Scientist: The target is the ATP-dependent Clp protease adapter protein ClpS, from an unclassified Planctomycetota bacterium: MPGTIVLDEPETVDEERLAPLWKVICHDDPITTMEFVVDMLTKIFRQPMPRAMELMLRVHMQGSAVIGLWPESVARKKVNRAHAMARAQLFPLTLSLEKDE

The starting antibody Fv, numbered sequentially along each chain, is: VH: QVQLQESGPGLVKPSQTLSLTCSFSGFSLTDSRYALGWIRQPSGKGLEWLAHIRSDDNTYYNPSLKSRLTISKDTSKNQVSLKITSVTAADTAVYFCARLDVRLAGIEDWGQGTLVTVSS VL: DIQMTQSTSSLSASVGDRVTITCRASQDIRYTLSWYQQKPGKAVKLLIYYTQLLQSGVPSRFSGSGSGTDYTLTISSLQQEDFATYFCLQYRDNLFTFGQGTKLEIK

Predicted complex (target, then binder):
């Protein structure tokens, strides 16, 4: 027997609760349609229609908007899906991630 | 400055094909931000959208008229054309050329319109 | 097939009045609504796009609101130059439908 004792240093549920959240930021561009932005926010980010409209207007008026906060792996997955949805329609829509510190 | 100028026959006989041309300047229809389209207004009545064409050649037609409409563009001449087949008196109207902002979905610029009368 | 209804075909008002014009869609148009002003002898003018966004060069007395099937254009203090016919346009999914128009006349 290799005599190896696996010391399991548990990653507790409390460590997951302490993991930093990441902002997902939607950026304006001169090509992506307003209707597409609203559709993406409802489908990918599950935003209610009034909130999706508010966020889209903020992107248009201010150049960008924070959609929300998620754990890093979830945030990256949502961003990748949003980019795939946009690129399927040849839109350059860009979302970015920023650690919430 | 954006300019849109409609050109049409003025008078067309029933059952014939109506051909309209919009000559434009101040922007390029190779720019994916823009589309050009046609809207008409019979005397004393409301506005009716007919068709529009985007820079990528995607076309959109009013479903109630689609079988009679053909929109096309010639980017080298800065022109967009509309054909309406089998015209009747119901096609008598002022015809407007218009530029759409695809991103904002607003019809930002309208021509002054050209009257077409369908009469025997 | 989305139908647009402007139930008021004609409206009389005086300079300084607050005027409200409404459009109703036959189904949810998800804010895809714009407003236009038409005067005899003038090019049609875009006022409001995407329900509430003011087009460049349009006076701030014009505003838009609404959601779902019900949309409103408001002129907060009517001016002499505002007597015209007003149309709404829905454009959900690149299929366009105008309302019938509302003529705003001097009282």
């Amino acid at each position: 027997m290799p005599g190896t004792i696996v010391l399991d240093e548990p990653e507790t549920v409390d460590e997951e609760r302490l993991a930093p959240l990441w902002k997902v930021i939607c950026h304006d561009d001169p090509i992506t349609t307003m209707e597409f932005v609203v559709d993406m926010l409802t489908k990918i980010f599950r935003q209610p229609m009034p909130r999706a409209m508010e966020l889209m207007l903020r992107v248009h008026m201010q150049g960008s908007a924070v959609i929300g906060l998620w754990p890093e792996s979830v945030a990256r997955k949502k961003v990748n899906r949003a980019h795939a949805m946009a690129r399927a329609q040849l839109f350059p829509l860009t979302l970015s991630l920023e650690k919430d510190e | 400055q954006v300019q849109l100028q409609e050109s049409g026959p003025g008078l067309v006989k029933p059952s014939q094909t109506l051909s309209l041309t919009c000559s434009f300047s101040g922007f390029s229809l190779t720019d994916s931000r823009y589309a050009l389209g046609w809207i008409r207004q019979p005397s004393g009545k409301g506005l009716e959208w007919l068709a529009h064409i985007r820079s990528d050649d995607n076309t959109y037609y009013n479903p109630s008229l689609k079988s009679r409409l053909t929109i096309s563009k010639d980017t080298s001449k800065n022109q967009v054309s509309l054909k309406i087949t089998s015209v009747t008196a119901a096609d008598t109207a002022v015809y407007f050329c218009a530029r759409l902002d695809v991103r904002l979905a607003g019809i930002e610029d309208w021509g002054q319109g050209t009257l077409v009368t369908v009469s025997s | 097939d989305i139908q647009m209804t402007q139930s008021t075909s004609s409206l009389s008002a005086s300079v300084g009045d607050r005027v409200t014009i409404t459009c109703r869609a036959s189904q949810d148009i998800r804010y895809t609504l714009s407003w236009y002003q038409q005067k005899p002898g003038k090019a049609v003018k875009l006022l409001i796009y995407y329900t509430q966004l003011l087009q460049s060069g349009v006076p701030s007395r014009f505003s838009g609101s609404g959601s779902g099937t019900d949309y409103t254009l408001t002129i907060s203090s009517l001016q002499q130059e505002d007597f015209a016919t007003y149309f709404c346009l829905q454009y959900r999914d690149n299929l366009f439908t105008f309302g019938q128009g509302t003529k705003l006349e001097i009282k």

Colleague: Every structure and binding outcome here is computed, not measured.

Scientist: The first design combines VH S32R, VL Y31F and VL L95R. VH Ser32 grazes the target's Ile31, VL Tyr31 lies against its Met49 and Met53, and VL Leu95 makes no lasting contact. What happens?

Colleague: It ranks higher and becomes the working design. VH Arg32 reaches the target's Ile31 and Leu90, hydrogen-bonding to the Leu90 backbone. VL Phe31 keeps both methionines, and VL Arg95 stays uninvolved. The longer reach in CDR-H1 is a plausible cause, though no mutation is isolated.

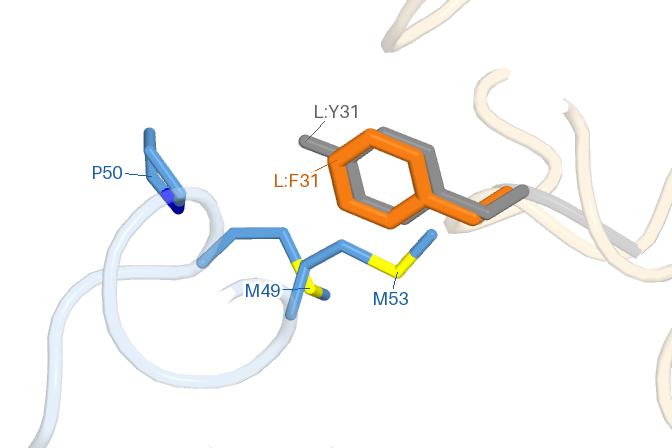
VL Y31F beside the target's Met49, Pro50 and Met53, with the old side chain gray, the new orange and the target blue. Throughout, dashed lines are the polar contacts of just the one model drawn; some don't hold up in repeat predictions, and the text doesn't count them.

Scientist: What about VL R30T, Y50W and Y91R? VL Arg30 forms a salt bridge with the target's Asp39, VL Tyr50 covers Met34, Glu35, Val38, Met53 and Met56 on its helices, and VL Tyr91 brushes Glu35.

Colleague: A large predicted loss. VL Thr30 cannot form the salt bridge, VL Trp50 misses the target's Met53, and VL Arg91 holds nothing steadily. Losing a charge pair while changing the central ring probably costs twice.

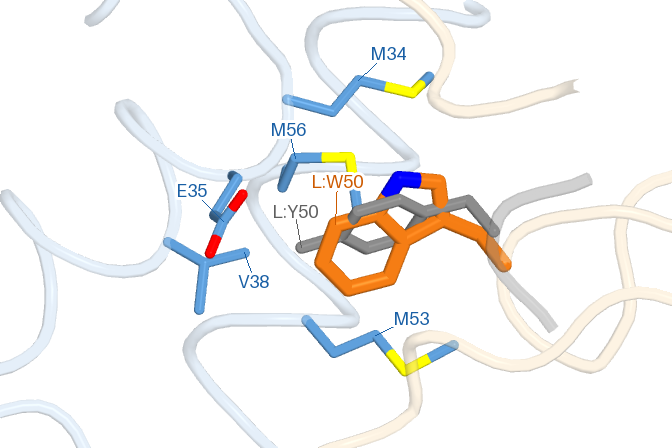
VL Y50W with the target's Met34, Glu35, Val38, Met53 and Met56.

Scientist: Take VH R32H and R33A with VL F31L. VH Arg32 holds the target's Ile31 and Leu90, VH Arg33 skims Pro30, and VL Phe31 meets Met49 and Met53.

Colleague: That ranks far lower. VH Ala33 and VL Leu31 keep similar contacts, but VH His32 seems too short to reach the target's Leu90. VL Arg30 also ends up near the target's Lys43, a like charge.

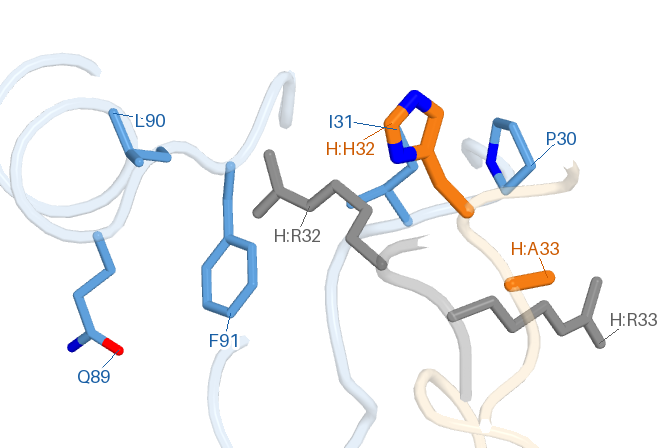
VH R32H and R33A near the target's Pro30, Ile31, Gln89, Leu90 and Phe91.

Scientist: And VL Y49Q with L53I? VL Tyr49, a framework residue, rests on the target's Met34, and VL Leu53 on Met34, Leu57 and His60.

Colleague: The predicted effect is strongly negative. VL Ile53 retains all three partners, while VL Gln49 has none. That suggests the methionine's nonpolar side chain is better served by a ring than by an amide.

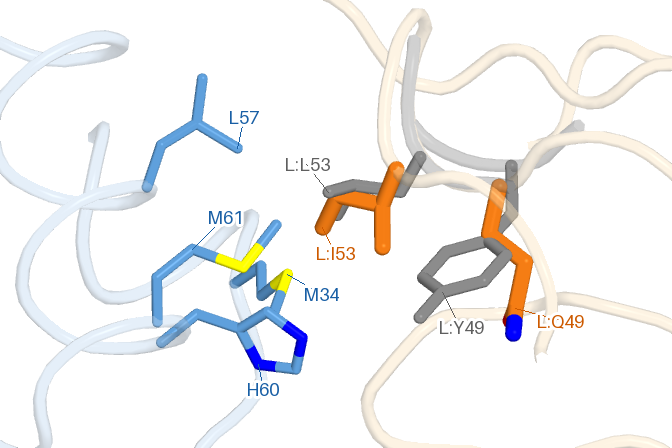
VL L53I and Y49Q by the target's Met34, Leu57, His60 and Met61.

Scientist: Next come VH R103F, VL Y50K and VL D93Y. In CDR-H3, VH Arg103 pairs with the target's Asp28 and bonds to the Asp29 backbone. VL Tyr50 covers the helical patch, and VL Asp93 has a backbone hydrogen bond with the target's Glu35 despite their like charges.

Colleague: They are predicted to diminish binding sharply, and the pose changes. VL Lys50 now takes the target's Asp28, VH Phe103 moves to Glu35, Val38 and Met53, and VL Tyr93 grazes Met61. Charge and ring trade sites, apparently following the target's chemistry.

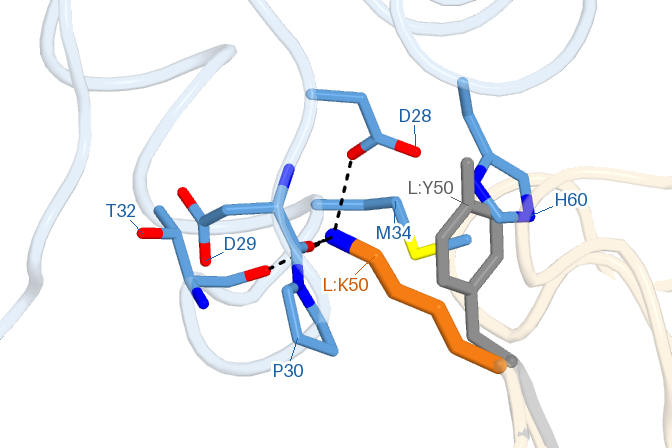
VL Y50K, with the old binder laid onto the new pose, near the target's Asp28, Asp29, Pro30, Thr32, Met34 and His60.

Scientist: How about VH V102Q and R103T? VH Val102 just brushes the target's Thr33, while VH Arg103 supplies the Asp28 salt bridge.

Colleague: The pair is expected to hurt. VH Gln102 remains peripheral. VH Thr103 bonds to the target's backbone at Pro30 and Ile31, but neutral hydrogen bonds seem not to replace the charge pair.

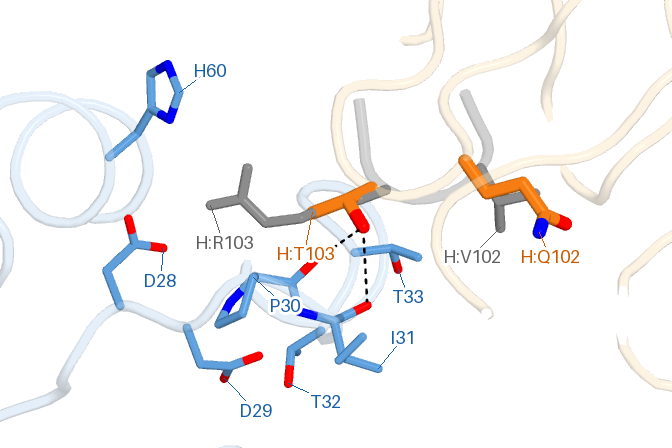
VH R103T and V102Q along the target's Asp28 to Thr33, with His60.

Scientist: Suppose we make VL R30W and Y49W, replacing the partners of the target's Asp39 and Met34.

Colleague: It ranks much lower, with no reliable placement of the antibody. Lost charge and added bulk are suspects, but there are no trustworthy contacts to check.

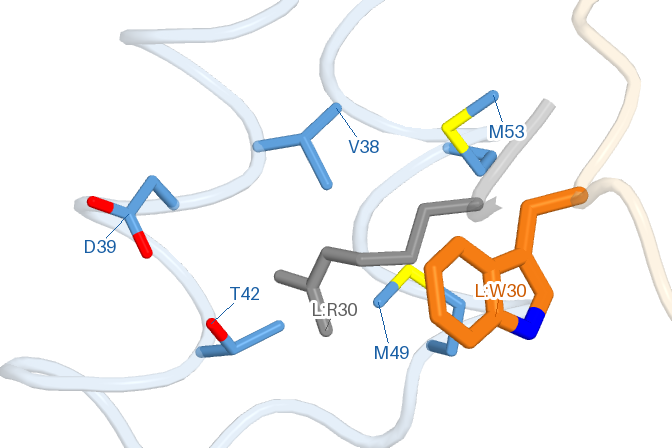
VL R30W with the target's Val38, Asp39, Thr42, Met49 and Met53.

Scientist: What of VH R32Y, VL F31M and VL R92P? VH Arg32 reaches the target's Leu90, VL Phe31 spans Met49 and Met53, and VL Arg92 lightly meets Glu35.

Colleague: The predicted loss is large. VH Tyr32 keeps only the target's Ile31, VL Met31 only Met49, and VL Pro92 nothing steady. Like histidine, tyrosine appears unable to copy arginine's reach to that backbone.

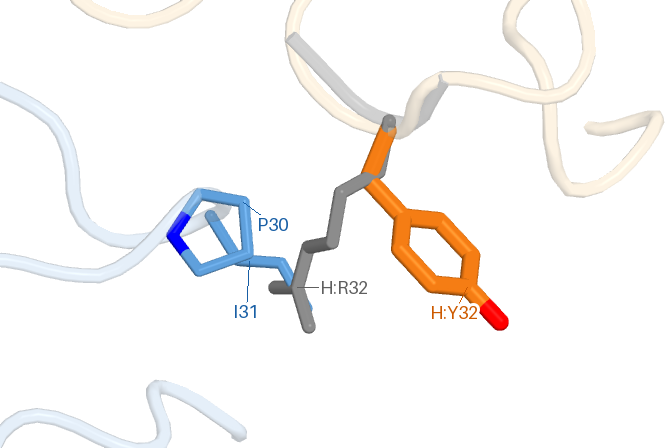
VH R32Y, with the old binder laid onto the new pose, by the target's Pro30 and Ile31.

Scientist: Now VH L104Y with VL F31V and Y50V. VH Leu104 touches the target's Met34, and the two VL rings cover its methionine-rich helices.

Colleague: These are expected to hurt badly. VH Tyr104 still meets the target's Met34, but VL Val31 loses Met49 and VL Val50 loses Glu35, Val38 and Met56. Valine is probably too small for so broad a surface.

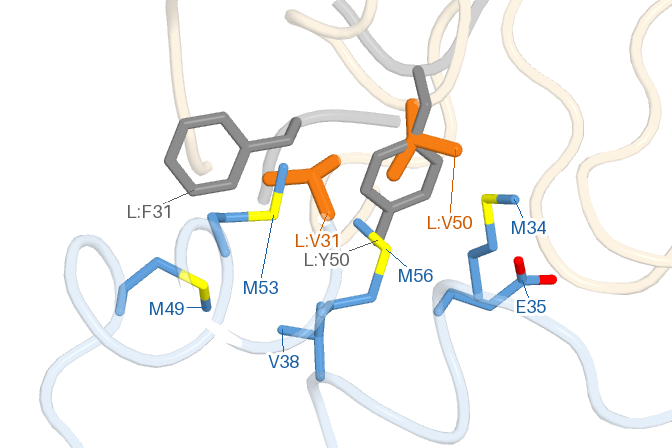
VL Y50V and F31V against the target's Met34, Glu35, Val38, Met49, Met53 and Met56.

Scientist: Consider VH V102N, VH R103K and VL L53V. VH Val102 skims the target's Thr33, VH Arg103 pairs with Asp28, and VL Leu53 leans on Met34, Leu57 and His60.

Colleague: This is predicted to boost binding, so it becomes the working design. VH Lys103 preserves the salt bridge and backbone bonds and adds the target's Thr33, while VH Asn102 stays marginal. VL Val53 withdraws, and VL Tyr49 gains the target's His60. Either the lysine's fit or the tyrosine's new contact could contribute.

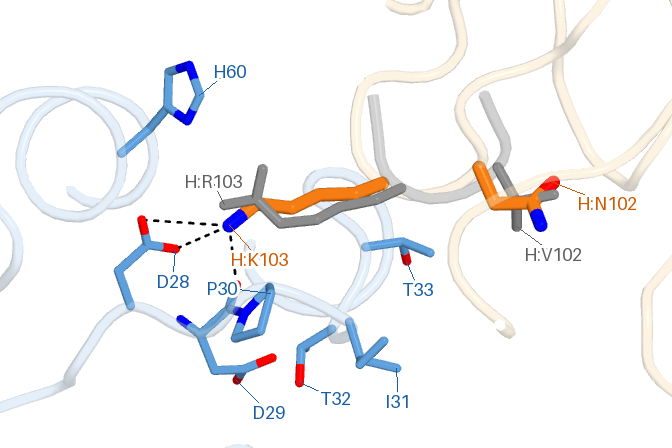
VH R103K and V102N beside the target's Asp28 to Thr33 and His60.

Scientist: From there, what about VH R33K with VL F31L and Y50M? VH Arg33 grazes the target's Pro30 and Ile31. Both VL rings sit on methionines, and VL Tyr50 also bonds to the target's Glu35 backbone.

Colleague: The design ranks far lower. VH Lys33 and VL Leu31 keep their partners, but VL Met50 gives up that bond and the target's Met56. A flexible chain may be a poor substitute for a flat ring.

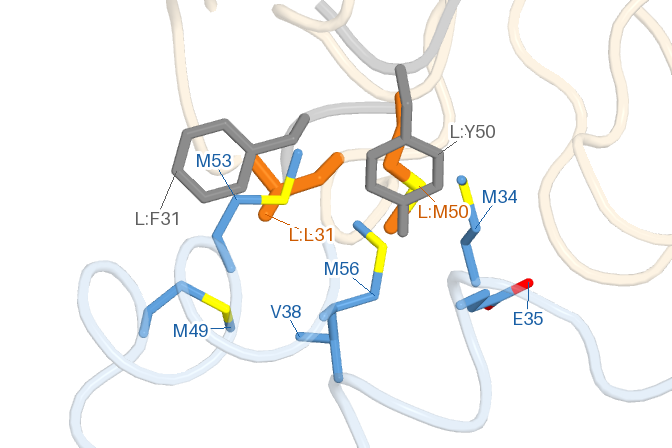
VL Y50M and F31L with the target's Met34, Glu35, Val38, Met49, Met53 and Met56.

Scientist: And VH K103G, VL Y49N and VL Y50R? VH Lys103 holds the target's Asp28, and both tyrosines flank Met34.

Colleague: A heavy predicted loss, with no dependable pose. Removing a salt bridge and two rings together presumably leaves too little to position the antibody.

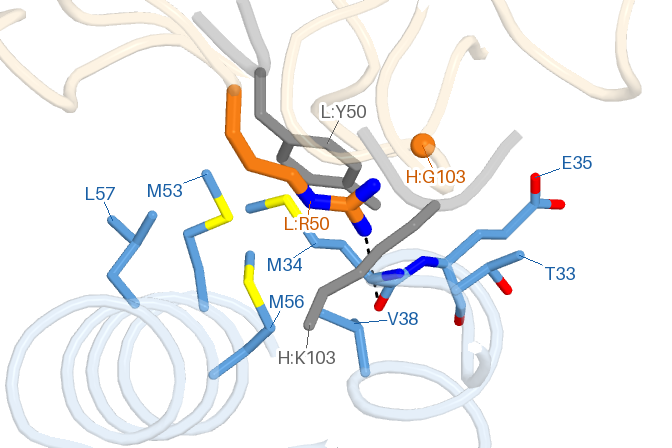
VL Y50R and VH K103G near the target's Thr33, Met34, Glu35, Val38, Met53, Met56 and Leu57.

Scientist: Then VH L104G with VL Y49F and Y50F. All three old residues touch the target's Met34, and the tyrosines hydrogen-bond to His60 and the Glu35 backbone, respectively.

Colleague: The predicted effect is negative. The phenylalanines keep the packing but lose both hydrogen bonds, VH Gly104 hardly reaches the target's Met34, and VH Arg32 lets go of Leu90. The hydroxyls may matter, though the glycine confounds that reading.

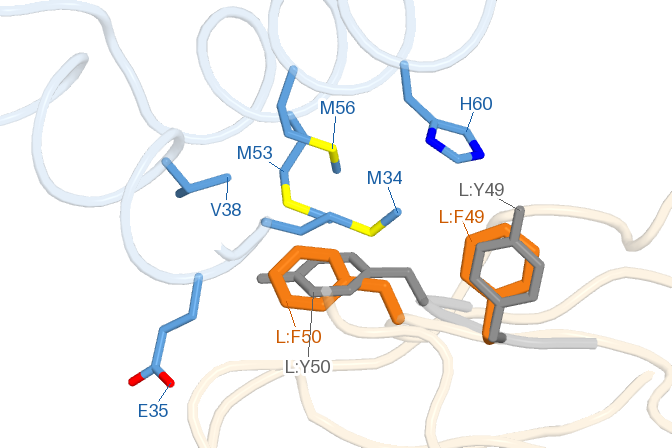
VL Y50F and Y49F by the target's Met34, Glu35, Val38, Met53, Met56 and His60.

Scientist: How do VL R30K, F31L and Y49F fare? The old residues engage the target's Asp39, its Met49 and Met53, and its Met34 and His60, in that order.

Colleague: They rank lower. VL Lys30 makes no lasting contact, VL Leu31 loses the target's Met49, and VL Phe49 loses His60. Positive charge alone seems insufficient at VL position 30, where arginine's length may count.

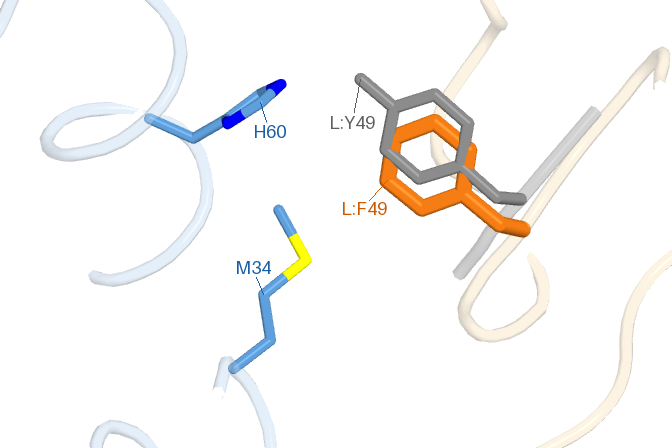
VL Y49F with the target's Met34 and His60.

Scientist: What about VH G106A and VL R92H? VH Gly106 has no steady contact, and VL Arg92 now forms a salt bridge with the target's Glu35.

Colleague: A predicted gain, making this the working design. VL His92 hydrogen-bonds to the target's Glu35 instead, VH Arg32 picks up Phe91, and VH Leu104 leaves Met34. The contacts don't clearly explain it. VH Ala106 stays off the target but might stiffen CDR-H3.

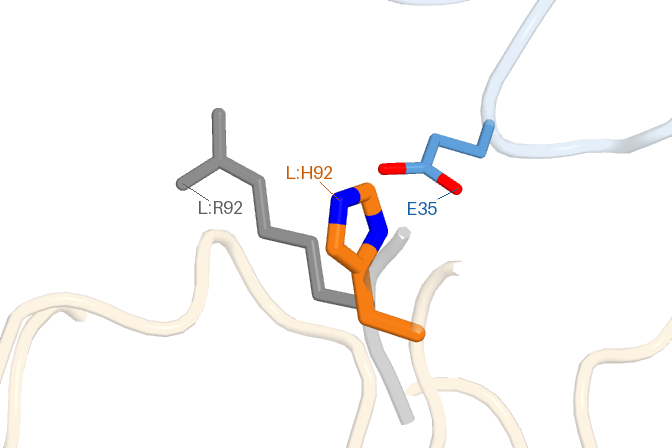
VL R92H beside the target's Glu35.

Scientist: Take VH R33T with VL F31Y and Y49Q. VH Arg33 now bonds to the target's Pro30 backbone, VL Phe31 covers Met49 and Met53, and VL Tyr49 holds Met34 and His60.

Colleague: They are expected to hurt greatly. VL Tyr31 keeps both methionines, but VH Thr33 loses the backbone bond and VL Gln49 only brushes the target's His60. Glutamine again looks a poor replacement for that ring.

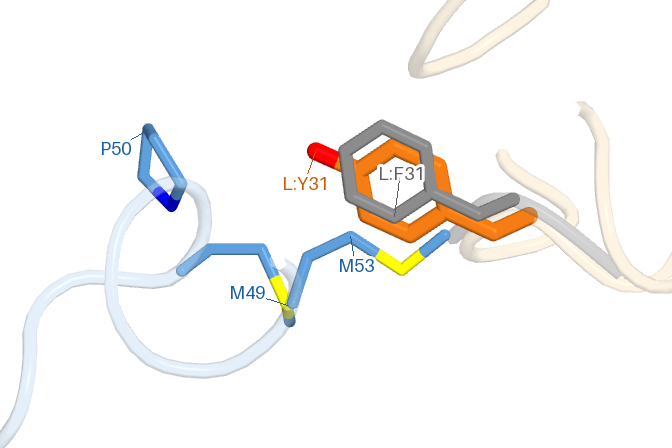
VL F31Y near the target's Met49, Pro50 and Met53.

Scientist: And VL R30I with F31L? VL Arg30 pairs with the target's Asp39, and both old residues touch Met49.

Colleague: Together they are predicted to diminish binding. VL Ile30 disengages and VL Leu31 keeps only the target's Met53. CDR-L1 probably suffers from losing both the charge pair and its cover over that Met49.

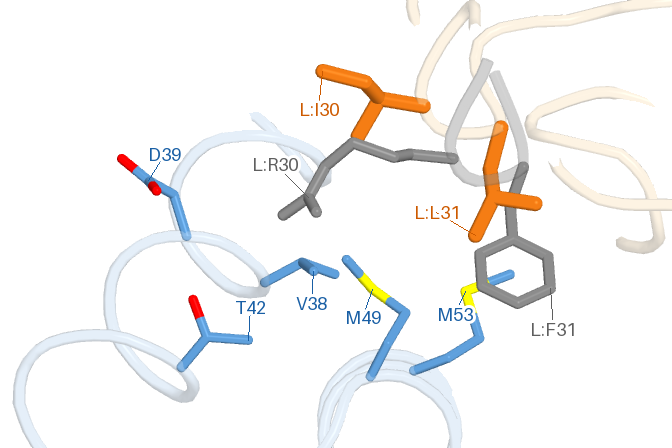
VL R30I and F31L with the target's Val38, Asp39, Thr42, Met49 and Met53.

Scientist: What do VH R33Y and VL Y49L do? VH Arg33 bonds to the target's Pro30 backbone, and VL Tyr49 bridges Met34 and His60.

Colleague: The result ranks far lower. VH Tyr33 rests on the target's Pro30 and Ile31 without the bond, and VL Leu49 keeps Met34 but not His60. Nonpolar contact apparently doesn't compensate for the missing hydrogen bonds.

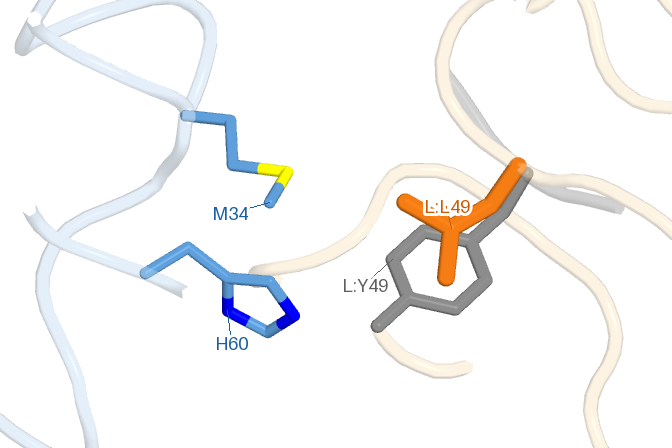
VL Y49L by the target's Met34 and His60.

Scientist: Which design is best overall?

Colleague: The one carrying VH S32R, V102N, R103K and G106A with VL Y31F, L53V, R92H and L95R. It ranks far above the start, with a confidently predicted interface: VH: QVQLQESGPGLVKPSQTLSLTCSFSGFSLTDRRYALGWIRQPSGKGLEWLAHIRSDDNTYYNPSLKSRLTISKDTSKNQVSLKITSVTAADTAVYFCARLDNKLAAIEDWGQGTLVTVSS VL: DIQMTQSTSSLSASVGDRVTITCRASQDIRFTLSWYQQKPGKAVKLLIYYTQVLQSGVPSRFSGSGSGTDYTLTISSLQQEDFATYFCLQYHDNRFTFGQGTKLEIK

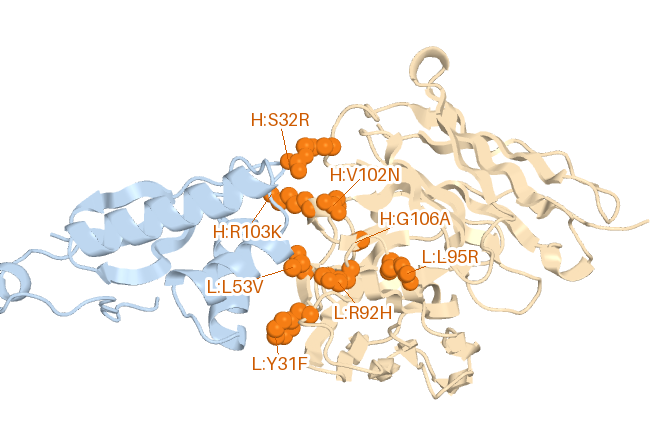
The final complex, with the target pale blue, the binder pale orange and side chains that differ from the start as orange spheres.

Scientist: So what does this target want?

Colleague: The predictions favor aromatic rings on its methionine-rich helices: VL Phe31 over the target's Met49 and Met53, VL Tyr50 over Met34, Met53 and Met56, and VL Tyr49 between Met34 and His60. Around them, they favor long, positive side chains: VH Lys103 for the target's Asp28, VL Arg30 for Asp39, VH Arg32 for the loop from Gln89 to Phe91, and VH Arg33 for the Pro30 backbone. VL His92 offers a hydrogen bond to the target's Glu35.

Designs that remove those charges, or swap the rings for aliphatic or polar chains or for tryptophan, rank lower. Since the mutations always come in groups, these patterns are firmer than any single residue's credit.